# Mutations in a nanobody modelled against a core-binding domain

The target is a core-binding (CB) domain-containing protein from Bacillota, and the sequence shown may be just one domain of it. The site is a mostly helical surface that mixes acidic and hydrophobic side chains.

Target sequence: MQSKPLTKLLEELEQELMRLGYTEGSLKFYRRRWKMLLDFAKSRGENYFSEQLGIDFVEKHFNILEKDFDKTLSQKDTQELRVIRMVGDFQLHHSVLRRYYKCLYPL

Starting nanobody (VHH): QVQLQESGGGLVQAGGSLRLSCAASGNINIGYIMGWYRQAPGKEREFVAGILSNSIRYADSVKGRFTISRDNAKNTVYLQMNSLKPEDTAVYYCAALQLYTLTRYWGQGTQVTVSS

The predicted pose of the binder on its target:
Amino acid sequence: MQSKPLTKLLEELEQELMRLGYTEGSLKFYRRRWKMLLDFAKSRGENYFSEQLGIDFVEKHFNILEKDFDKTLSQKDTQELRVIRMVGDFQLHHSVLRRYYKCLYPL
Amino acid sequence: QVQLQESGGGLVQAGGSLRLSCAASGNINIGYIMGWYRQAPGKEREFVAGILSNSIRYADSVKGRFTISRDNAKNTVYLQMNSLKPEDTAVYYCAALQLYTLTRYWGQGTQVTVSS
């Protein structure tokens, strides 16, 4: 199913975000998190993205399990989850999904 | 969309045990934080236990007495409650948070009453 190493997938995703007009600030935010994801994958001997890899990364690096379900997640937590969701969606669809489009312009 | 149904509540003597079940209508194996909350009369709902992938967290008040687990084949999450105390009396709710949509799902709740 996956035909593309994570490094290549993220390179293509970055190019797509640039094509869509993402700001340099947004790209810097994603690049930093993608580097962390790559390092995490390498530490596990994994070369491909999977939903399980993404969930384990989020749990380990952002303590998401320690969040109270009954409370609204912070903006930071939401953005960290978006990093992983975007990678997974891009792997499946080879595009950035429409609802991410409203992140083209920083406020 | 996920629907959650709890079962296994009831009346039990202090020191006793109960096992709660939460059956989910969809696949909860990946992408969901599953958990248990409880609400005693006149109190706010409080966290009891949560599970994500292979990671588990418990509230301090139940650590060592309660065990959360899941059966992926049955799309069911369990809460084994041992050494029950009267202060464990509450309505227990199963909860799911879908990580990507941030949507929360709650069950209807099951009553646990621990008599002294």
């Amino acid at each position: 199913m996956q035909s593309k190493p994570l490094t290549k997938l993220l390179e293509e995703l970055e190019q797509e975000l640039m094509r869509l007009g993402y700001t340099e600030g947004s790209l810097k935010f994603y690049r930093r998190r993608w580097k962390m994801l790559l390092d995490f994958a390498k530490s596990r001997g994994e070369n491909y993205f999977s939903e399980q890899l993404g969930i384990d990364f989020v749990e380990k690096h952002f303590n998401i399990l320690e969040k109270d379900f009954d409370k609204t997640l912070s903006q930071k937590d939401t953005q960290e989850l978006r990093v992983i969701r975007m990678v997974g969606d891009f792997q499946l669809h080879h595009s950035v999904l429409r609802r991410y489009y409203k992140c083209l312009y920083p406020l | 969309q996920v629907q959650l149904q709890e079962s296994g509540g009831g009346l039990v003597q202090a020191g006793g045990s109960l096992r709660l079940s939460c059956a989910a209508s969809g696949n909860i194996n990946i992408g969901y934080i599953m958990g248990w909350y409880r609400q005693a009369p006149g109190k706010e709902r409080e966290f009891v236990a949560g599970i994500l992938s292979n990671s588990i967290r418990y509230a301090d008040s139940v650590k060592g007495r309660f065990t959360i687990s899941r059966d992926n084949a049955k799309n069911t999450v369990y809460l084994q409650m041992n050494s029950l105390k009267p202060e464990d009396t509450a309505v227990y709710y199963c909860a799911a948070l879908q990580l990507y949509t941030l949507t929360r799902y709650w069950g209807q709740g099951t009553q646990v009453t621990v008599s002294s």

All structures are computed, as is every judgment that a mutation helps, hurts or leaves binding alone; nothing is measured. Numbering is sequential along each chain and follows no antibody scheme. Each candidate is made from, and compared with, the best design so far, called the incumbent.

## Leucine in place of Arg57

With leucine in place of Arg57 in CDR2, the nanobody is expected to be a stronger binder. The arginine lies against target Leu65 and Glu66 and hydrogen-bonds to the Leu65 backbone. Leucine gives up that bond but keeps both neighbours and adds target Phe69, suggesting that this patch suits a nonpolar side chain.

The pose also shifts: binder Phe47 meets target Phe69, and binder Arg104 forms a salt bridge with target Asp68, while binder Tyr37 loses its hydrogen bonds to both. This candidate becomes the incumbent.

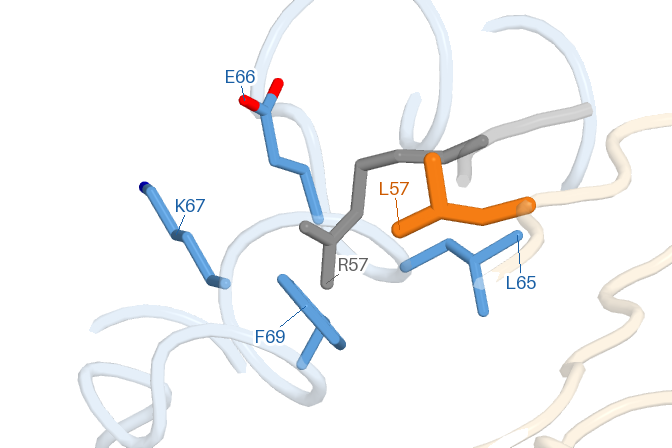
Leucine in place of Arg57 beside target Leu65, Glu66, Lys67 and Phe69, with the old side chain gray, the new one orange and target residues blue. The close-ups each come from a single predicted structure, whose polar contacts are dashed; the text counts only contacts that most of the models share.

## Serine in place of Gly50

Serine in place of Gly50 in CDR2 is predicted to weaken binding. Either residue only grazes target Leu65, but the pose moves, and the newly acquired contacts of binder Phe47 and Arg104 disappear. Even a small side chain may be hard to accommodate here. Glycine stays.

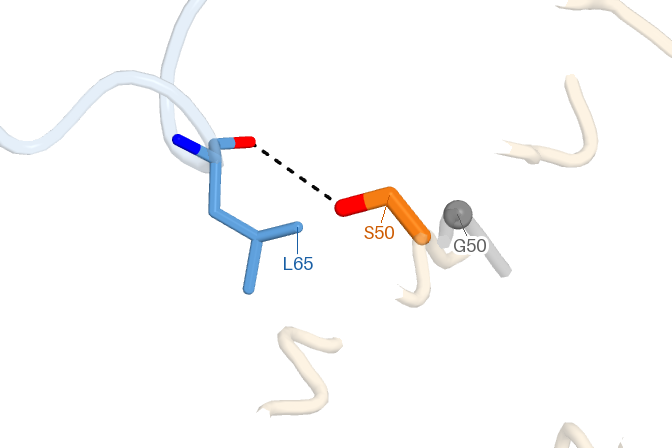
Serine in place of Gly50, shown with target Leu65.

## Tyrosine in place of Leu52

Predicted affinity falls sharply with tyrosine in place of Leu52 in CDR2. The leucine nestles among target Ile55, Glu59, Ile64 and Leu65, whereas the candidate cannot be placed reliably on the target. The longer, rigid ring is probably too large for this space, and leucine is retained.

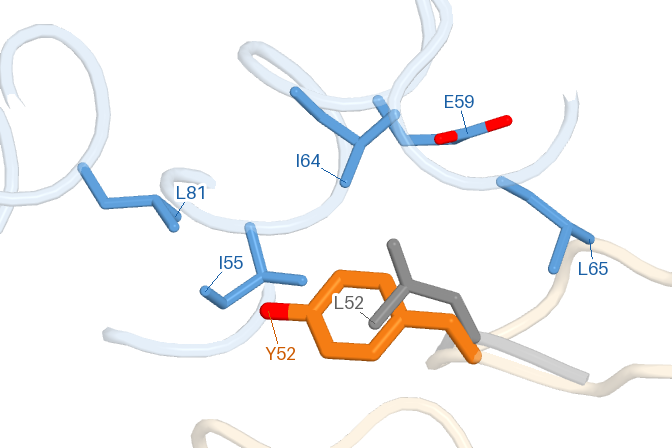
Tyrosine in place of Leu52, overlaid on the earlier design's pose, with target Ile55, Glu59, Ile64, Leu65 and Leu81.

## Tyrosine in place of Leu99 and threonine in place of Leu102

Tyrosine in place of Leu99 and threonine in place of Leu102, both in CDR3, are together predicted to be harmful. Tyrosine keeps the leucine's contacts with target Ile64 and Leu81 and also reaches Val58. The shorter threonine loses target Ser74 and only brushes Thr78. Lost packing there could outweigh the gain, but the two effects cannot be separated. Neither mutation is kept.

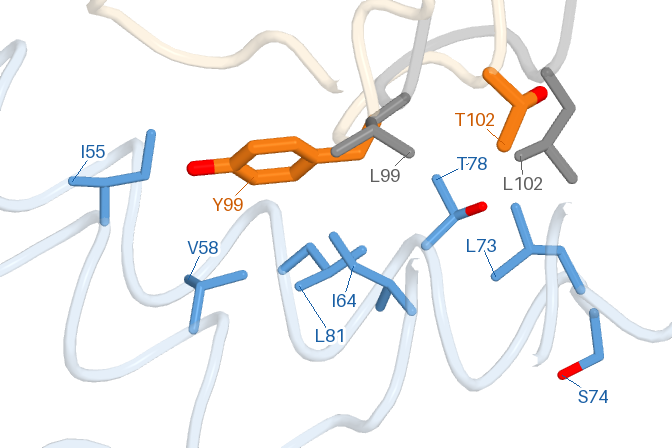
Tyrosine in place of Leu99 and threonine in place of Leu102, with target residues including Val58, Ile64, Ser74, Thr78 and Leu81.

## Leucine in place of Ile33 and phenylalanine in place of Leu57

With leucine in place of Ile33 in CDR1 and phenylalanine in place of Leu57 in CDR2, predicted binding is greatly reduced. In the incumbent, both positions rest on target Leu65, with binder Ile33 also meeting Ile64 and Asp68. The candidate has no dependable binding arrangement. Altered branching or added bulk may spoil the fit, though neither can be singled out. Both mutations are dropped.

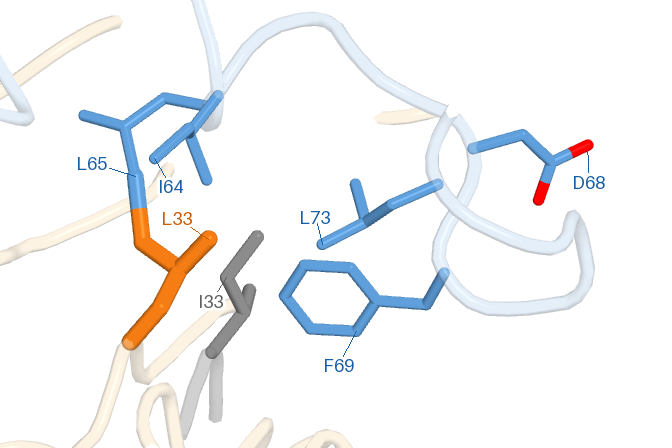
Leucine in place of Ile33, shown with target Ile64, Leu65, Asp68, Phe69 and Leu73.

## Tyrosine in place of Gly50

Tyrosine in place of Gly50 is expected to make a much weaker binder. Glycine sits at the edge of target Leu65, and with tyrosine no convincing complex emerges. Taken with serine, this suggests a tight space in which the penalty grows with side-chain size. The incumbent stands.

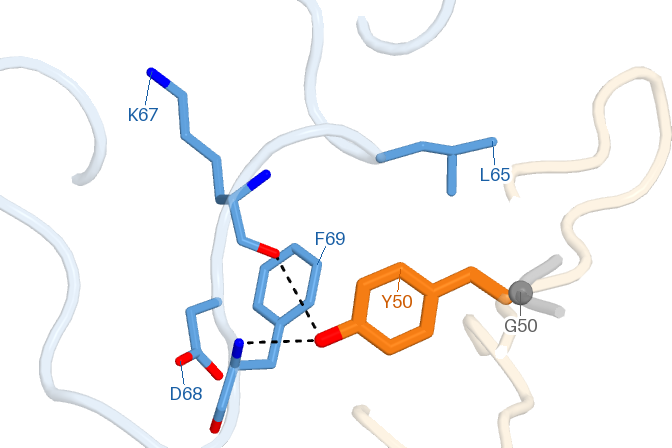
Tyrosine in place of Gly50, shown with target Leu65, Lys67, Asp68 and Phe69.

## Phenylalanine in place of Tyr32 and valine in place of Ile33

Predicted affinity falls when CDR1 carries phenylalanine in place of Tyr32 and valine in place of Ile33. Neither aromatic residue touches the target consistently. Valine trades the isoleucine's contacts with target Ile64, Leu65 and Asp68 for Phe69, and the shifted pose loses the salt bridge of binder Arg104 and the hydrogen bond of binder Ser53. Either mutation could drive this rearrangement, and both are set aside.

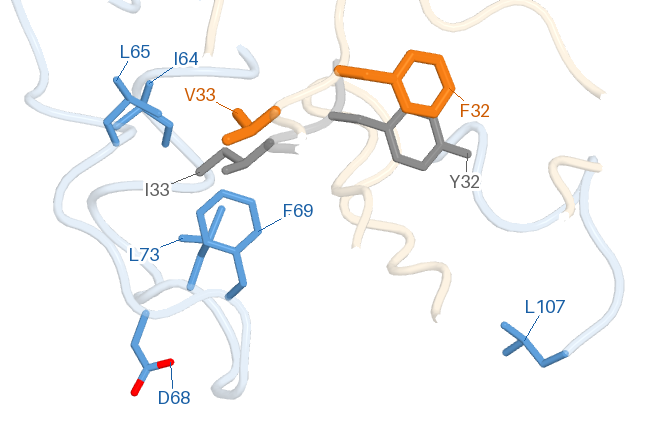
Valine in place of Ile33 and phenylalanine in place of Tyr32, with target residues including Ile64, Leu65, Asp68 and Phe69.

## Asparagine in place of Gly31

Asparagine in place of Gly31 in CDR1 is predicted to strengthen binding. Glycine merely skims target Ile55, while the new amide hydrogen-bonds to target Glu51. Binder Tyr100 also gains a bond to Glu51, and binder Asn54 bonds to target Asp56. Pairing donors with these carboxylates appears to outweigh some lost packing and a lost bond from binder Ser53 to target Gln52. This candidate is the new incumbent.

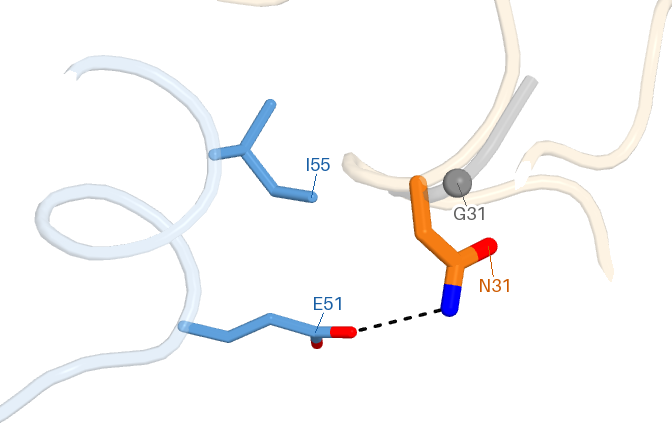
Asparagine in place of Gly31, shown with target Glu51 and Ile55.

## Valine in place of Ser53

Valine in place of Ser53 in CDR2 is predicted to be very harmful. The serine hydroxyl hydrogen-bonds to target Asp56. Valine cannot do so and makes only glancing contact with target Gln52 and Ile55, while binder Phe47 loses its hold on target Phe69. A nonpolar group probably leaves the nearby carboxylate poorly satisfied. Serine stays.

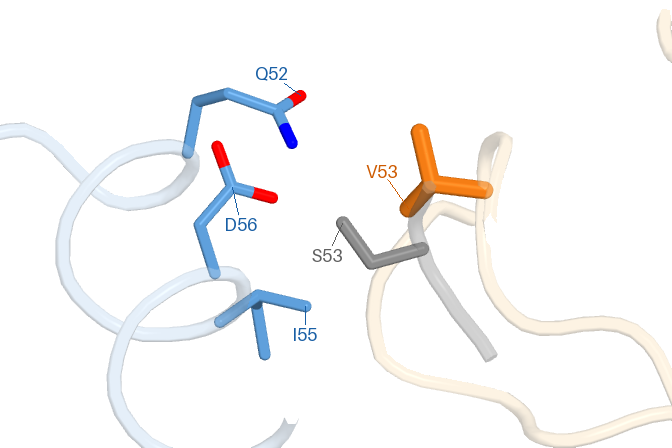
Valine in place of Ser53, shown with target Gln52, Ile55 and Asp56.

## Glycine in place of Asn29 and valine in place of Ile30

Predicted binding is improved with glycine in place of Asn29 and valine in place of Ile30, both in CDR1. Position 29 has no lasting target contact in either form. Valine, although smaller than isoleucine, keeps target Glu51 and Gln52 and adds Ile55, and binder Asn31 now lies against Glu51 and Ile55. The loop may settle closer to the helix, but credit cannot be divided between the mutations. Both enter the incumbent.

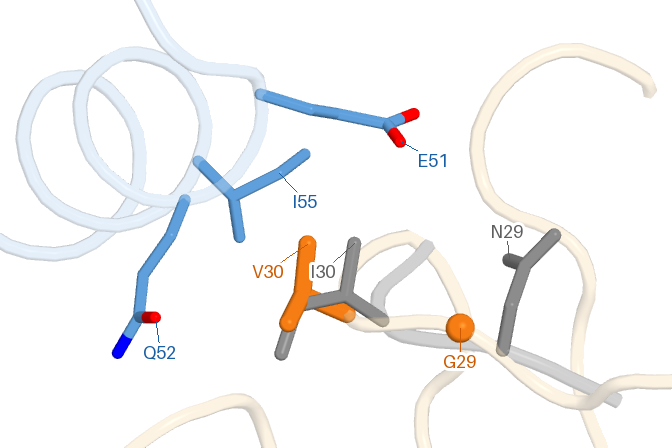
Valine in place of Ile30 and glycine in place of Asn29, with target Glu51, Gln52 and Ile55.

## Glutamine in place of Ile51

Glutamine in place of Ile51 in CDR2 leaves predicted binding essentially unchanged. Both side chains have only marginal contact with target Leu65, which may explain why added polarity matters so little. The mutation is not adopted.

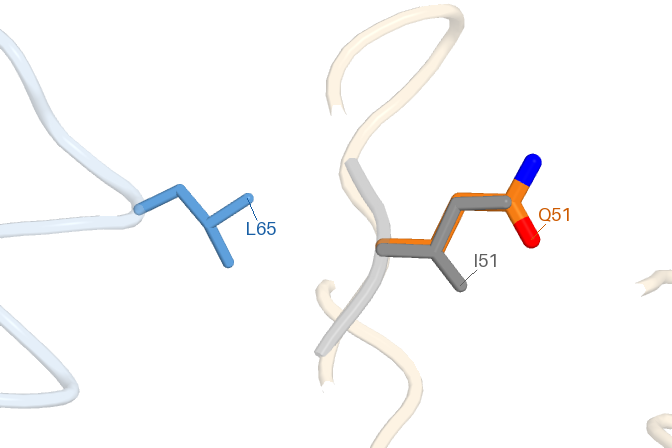
Glutamine in place of Ile51, shown with target Leu65.

## Glutamate in place of Tyr100

With glutamate in place of Tyr100 in CDR3, the candidate is expected to be a weaker binder. Tyrosine hydrogen-bonds to target Glu51 and lies across Ile55, Leu81 and Arg85. Glutamate exchanges all this for a salt bridge with Arg85. The charge pair apparently cannot repay the lost ring and hydroxyl, so tyrosine remains.

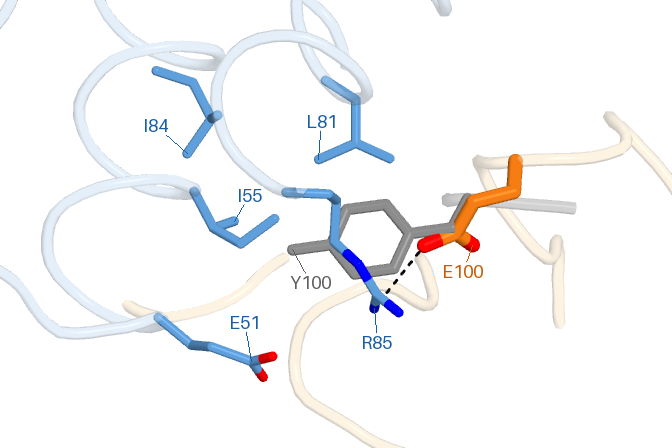
Glutamate in place of Tyr100, shown with target Glu51, Ile55, Leu81, Ile84 and Arg85.

## Threonine in place of Ile56

Threonine in place of Ile56 in CDR2 is predicted to be harmless, with no clear benefit. Like isoleucine, it hardly reaches target Leu65, so this position seems peripheral to the interface. The incumbent keeps isoleucine.

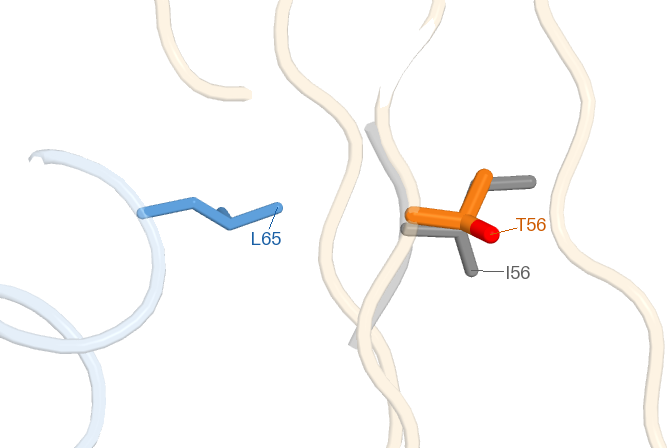
Threonine in place of Ile56, shown with target Leu65.

## Threonine in place of Ile33

Predicted affinity holds roughly steady with threonine in place of Ile33. Threonine preserves the packing against target Leu65 and Asp68 and adds a hydrogen bond to Asp68. Meanwhile, binder Tyr37 gains contact with target Phe69 and binder Leu57 loses it. The new bond may only offset the cost of burying a hydroxyl. The mutation is not carried forward.

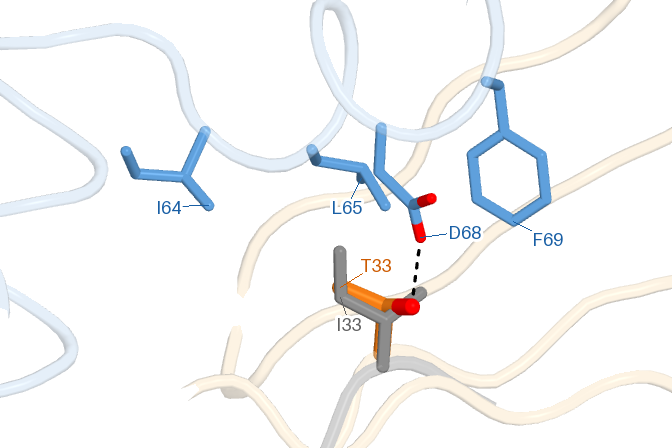
Threonine in place of Ile33, shown with target Ile64, Leu65, Asp68 and Phe69.

## Tryptophan in place of Tyr100

Tryptophan in place of Tyr100 is predicted to weaken binding. It retains the hydrogen bond to target Glu51 and the packing on Ile55, Leu81 and Arg85, and its backbone adds a bond to Arg85. Binder Leu52 loses target Ile64, but the contacts do not clearly explain the decline. Tyrosine is kept.

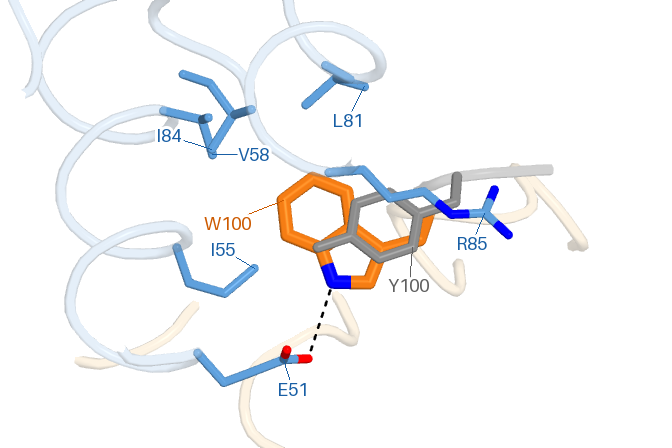
Tryptophan in place of Tyr100, with target residues including Glu51, Ile55, Leu81 and Arg85.

## Glycine in place of Tyr100

With glycine in place of Tyr100, predicted affinity falls steeply. The bond to target Glu51 and the packing on Ile55 vanish, leaving only faint contact with Leu81 and Arg85. Alongside glutamate and tryptophan, this suggests that the position needs substantial packing, with tyrosine the best fit of those tried. The incumbent is unchanged.

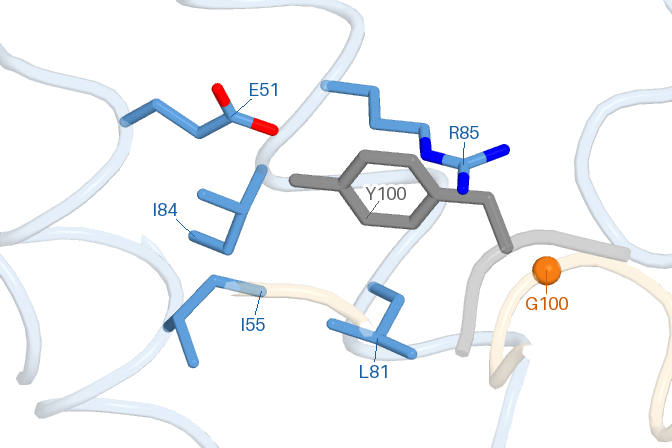
Glycine in place of Tyr100, shown with target Glu51, Ile55, Leu81, Ile84 and Arg85.

## The resulting design

The best design overall carries glycine in place of Asn29, valine in place of Ile30, asparagine in place of Gly31 and leucine in place of Arg57. It is expected to be a much stronger binder than the starting nanobody, and its interface is modelled with confidence.

Final sequence: QVQLQESGGGLVQAGGSLRLSCAASGNIGVNYIMGWYRQAPGKEREFVAGILSNSILYADSVKGRFTISRDNAKNTVYLQMNSLKPEDTAVYYCAALQLYTLTRYWGQGTQVTVSS

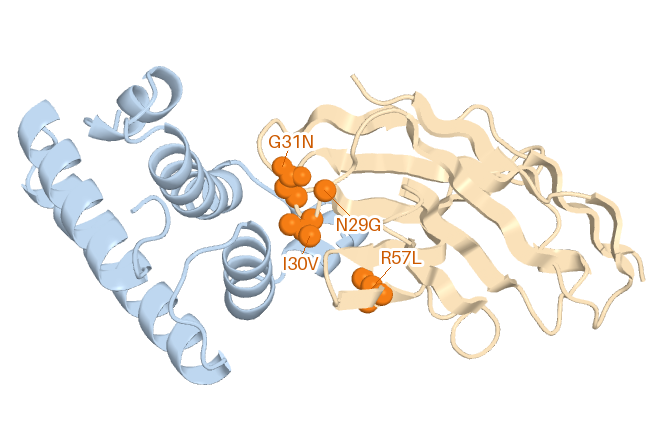
The whole final complex, with the target pale blue, the binder pale orange and side chains that differ from the start as orange spheres.

## What the predictions favor for this target

The predictions favor medium-sized aliphatic side chains over the target's hydrophobic surface. Binder Leu52 covers Ile55, Ile64 and Leu65, Leu57 joins Phe47 on target Phe69, and Leu99 and Leu102 extend the interface to target Leu81 and Thr78. Binder Tyr100 combines a ring on target Ile55, Leu81 and Arg85 with a hydrogen bond to Glu51.

The target's acidic residues are best met by donors or positive charge: binder Asn31 at Glu51, Ser53 at Asp56 and Arg104 at Asp68. Binder Gly29 and Val30 are favored as a pair. Position 33 accepts isoleucine or threonine, and positions 51 and 56 tolerate the polar replacements tried.

On the binder, the predictions argue against adding a side chain at Gly50, tyrosine at position 52, a nonpolar replacement for Ser53, and glutamate, tryptophan or glycine at position 100. An added salt bridge or hydrogen bond does not by itself raise predicted affinity, and existing packing is generally worth preserving.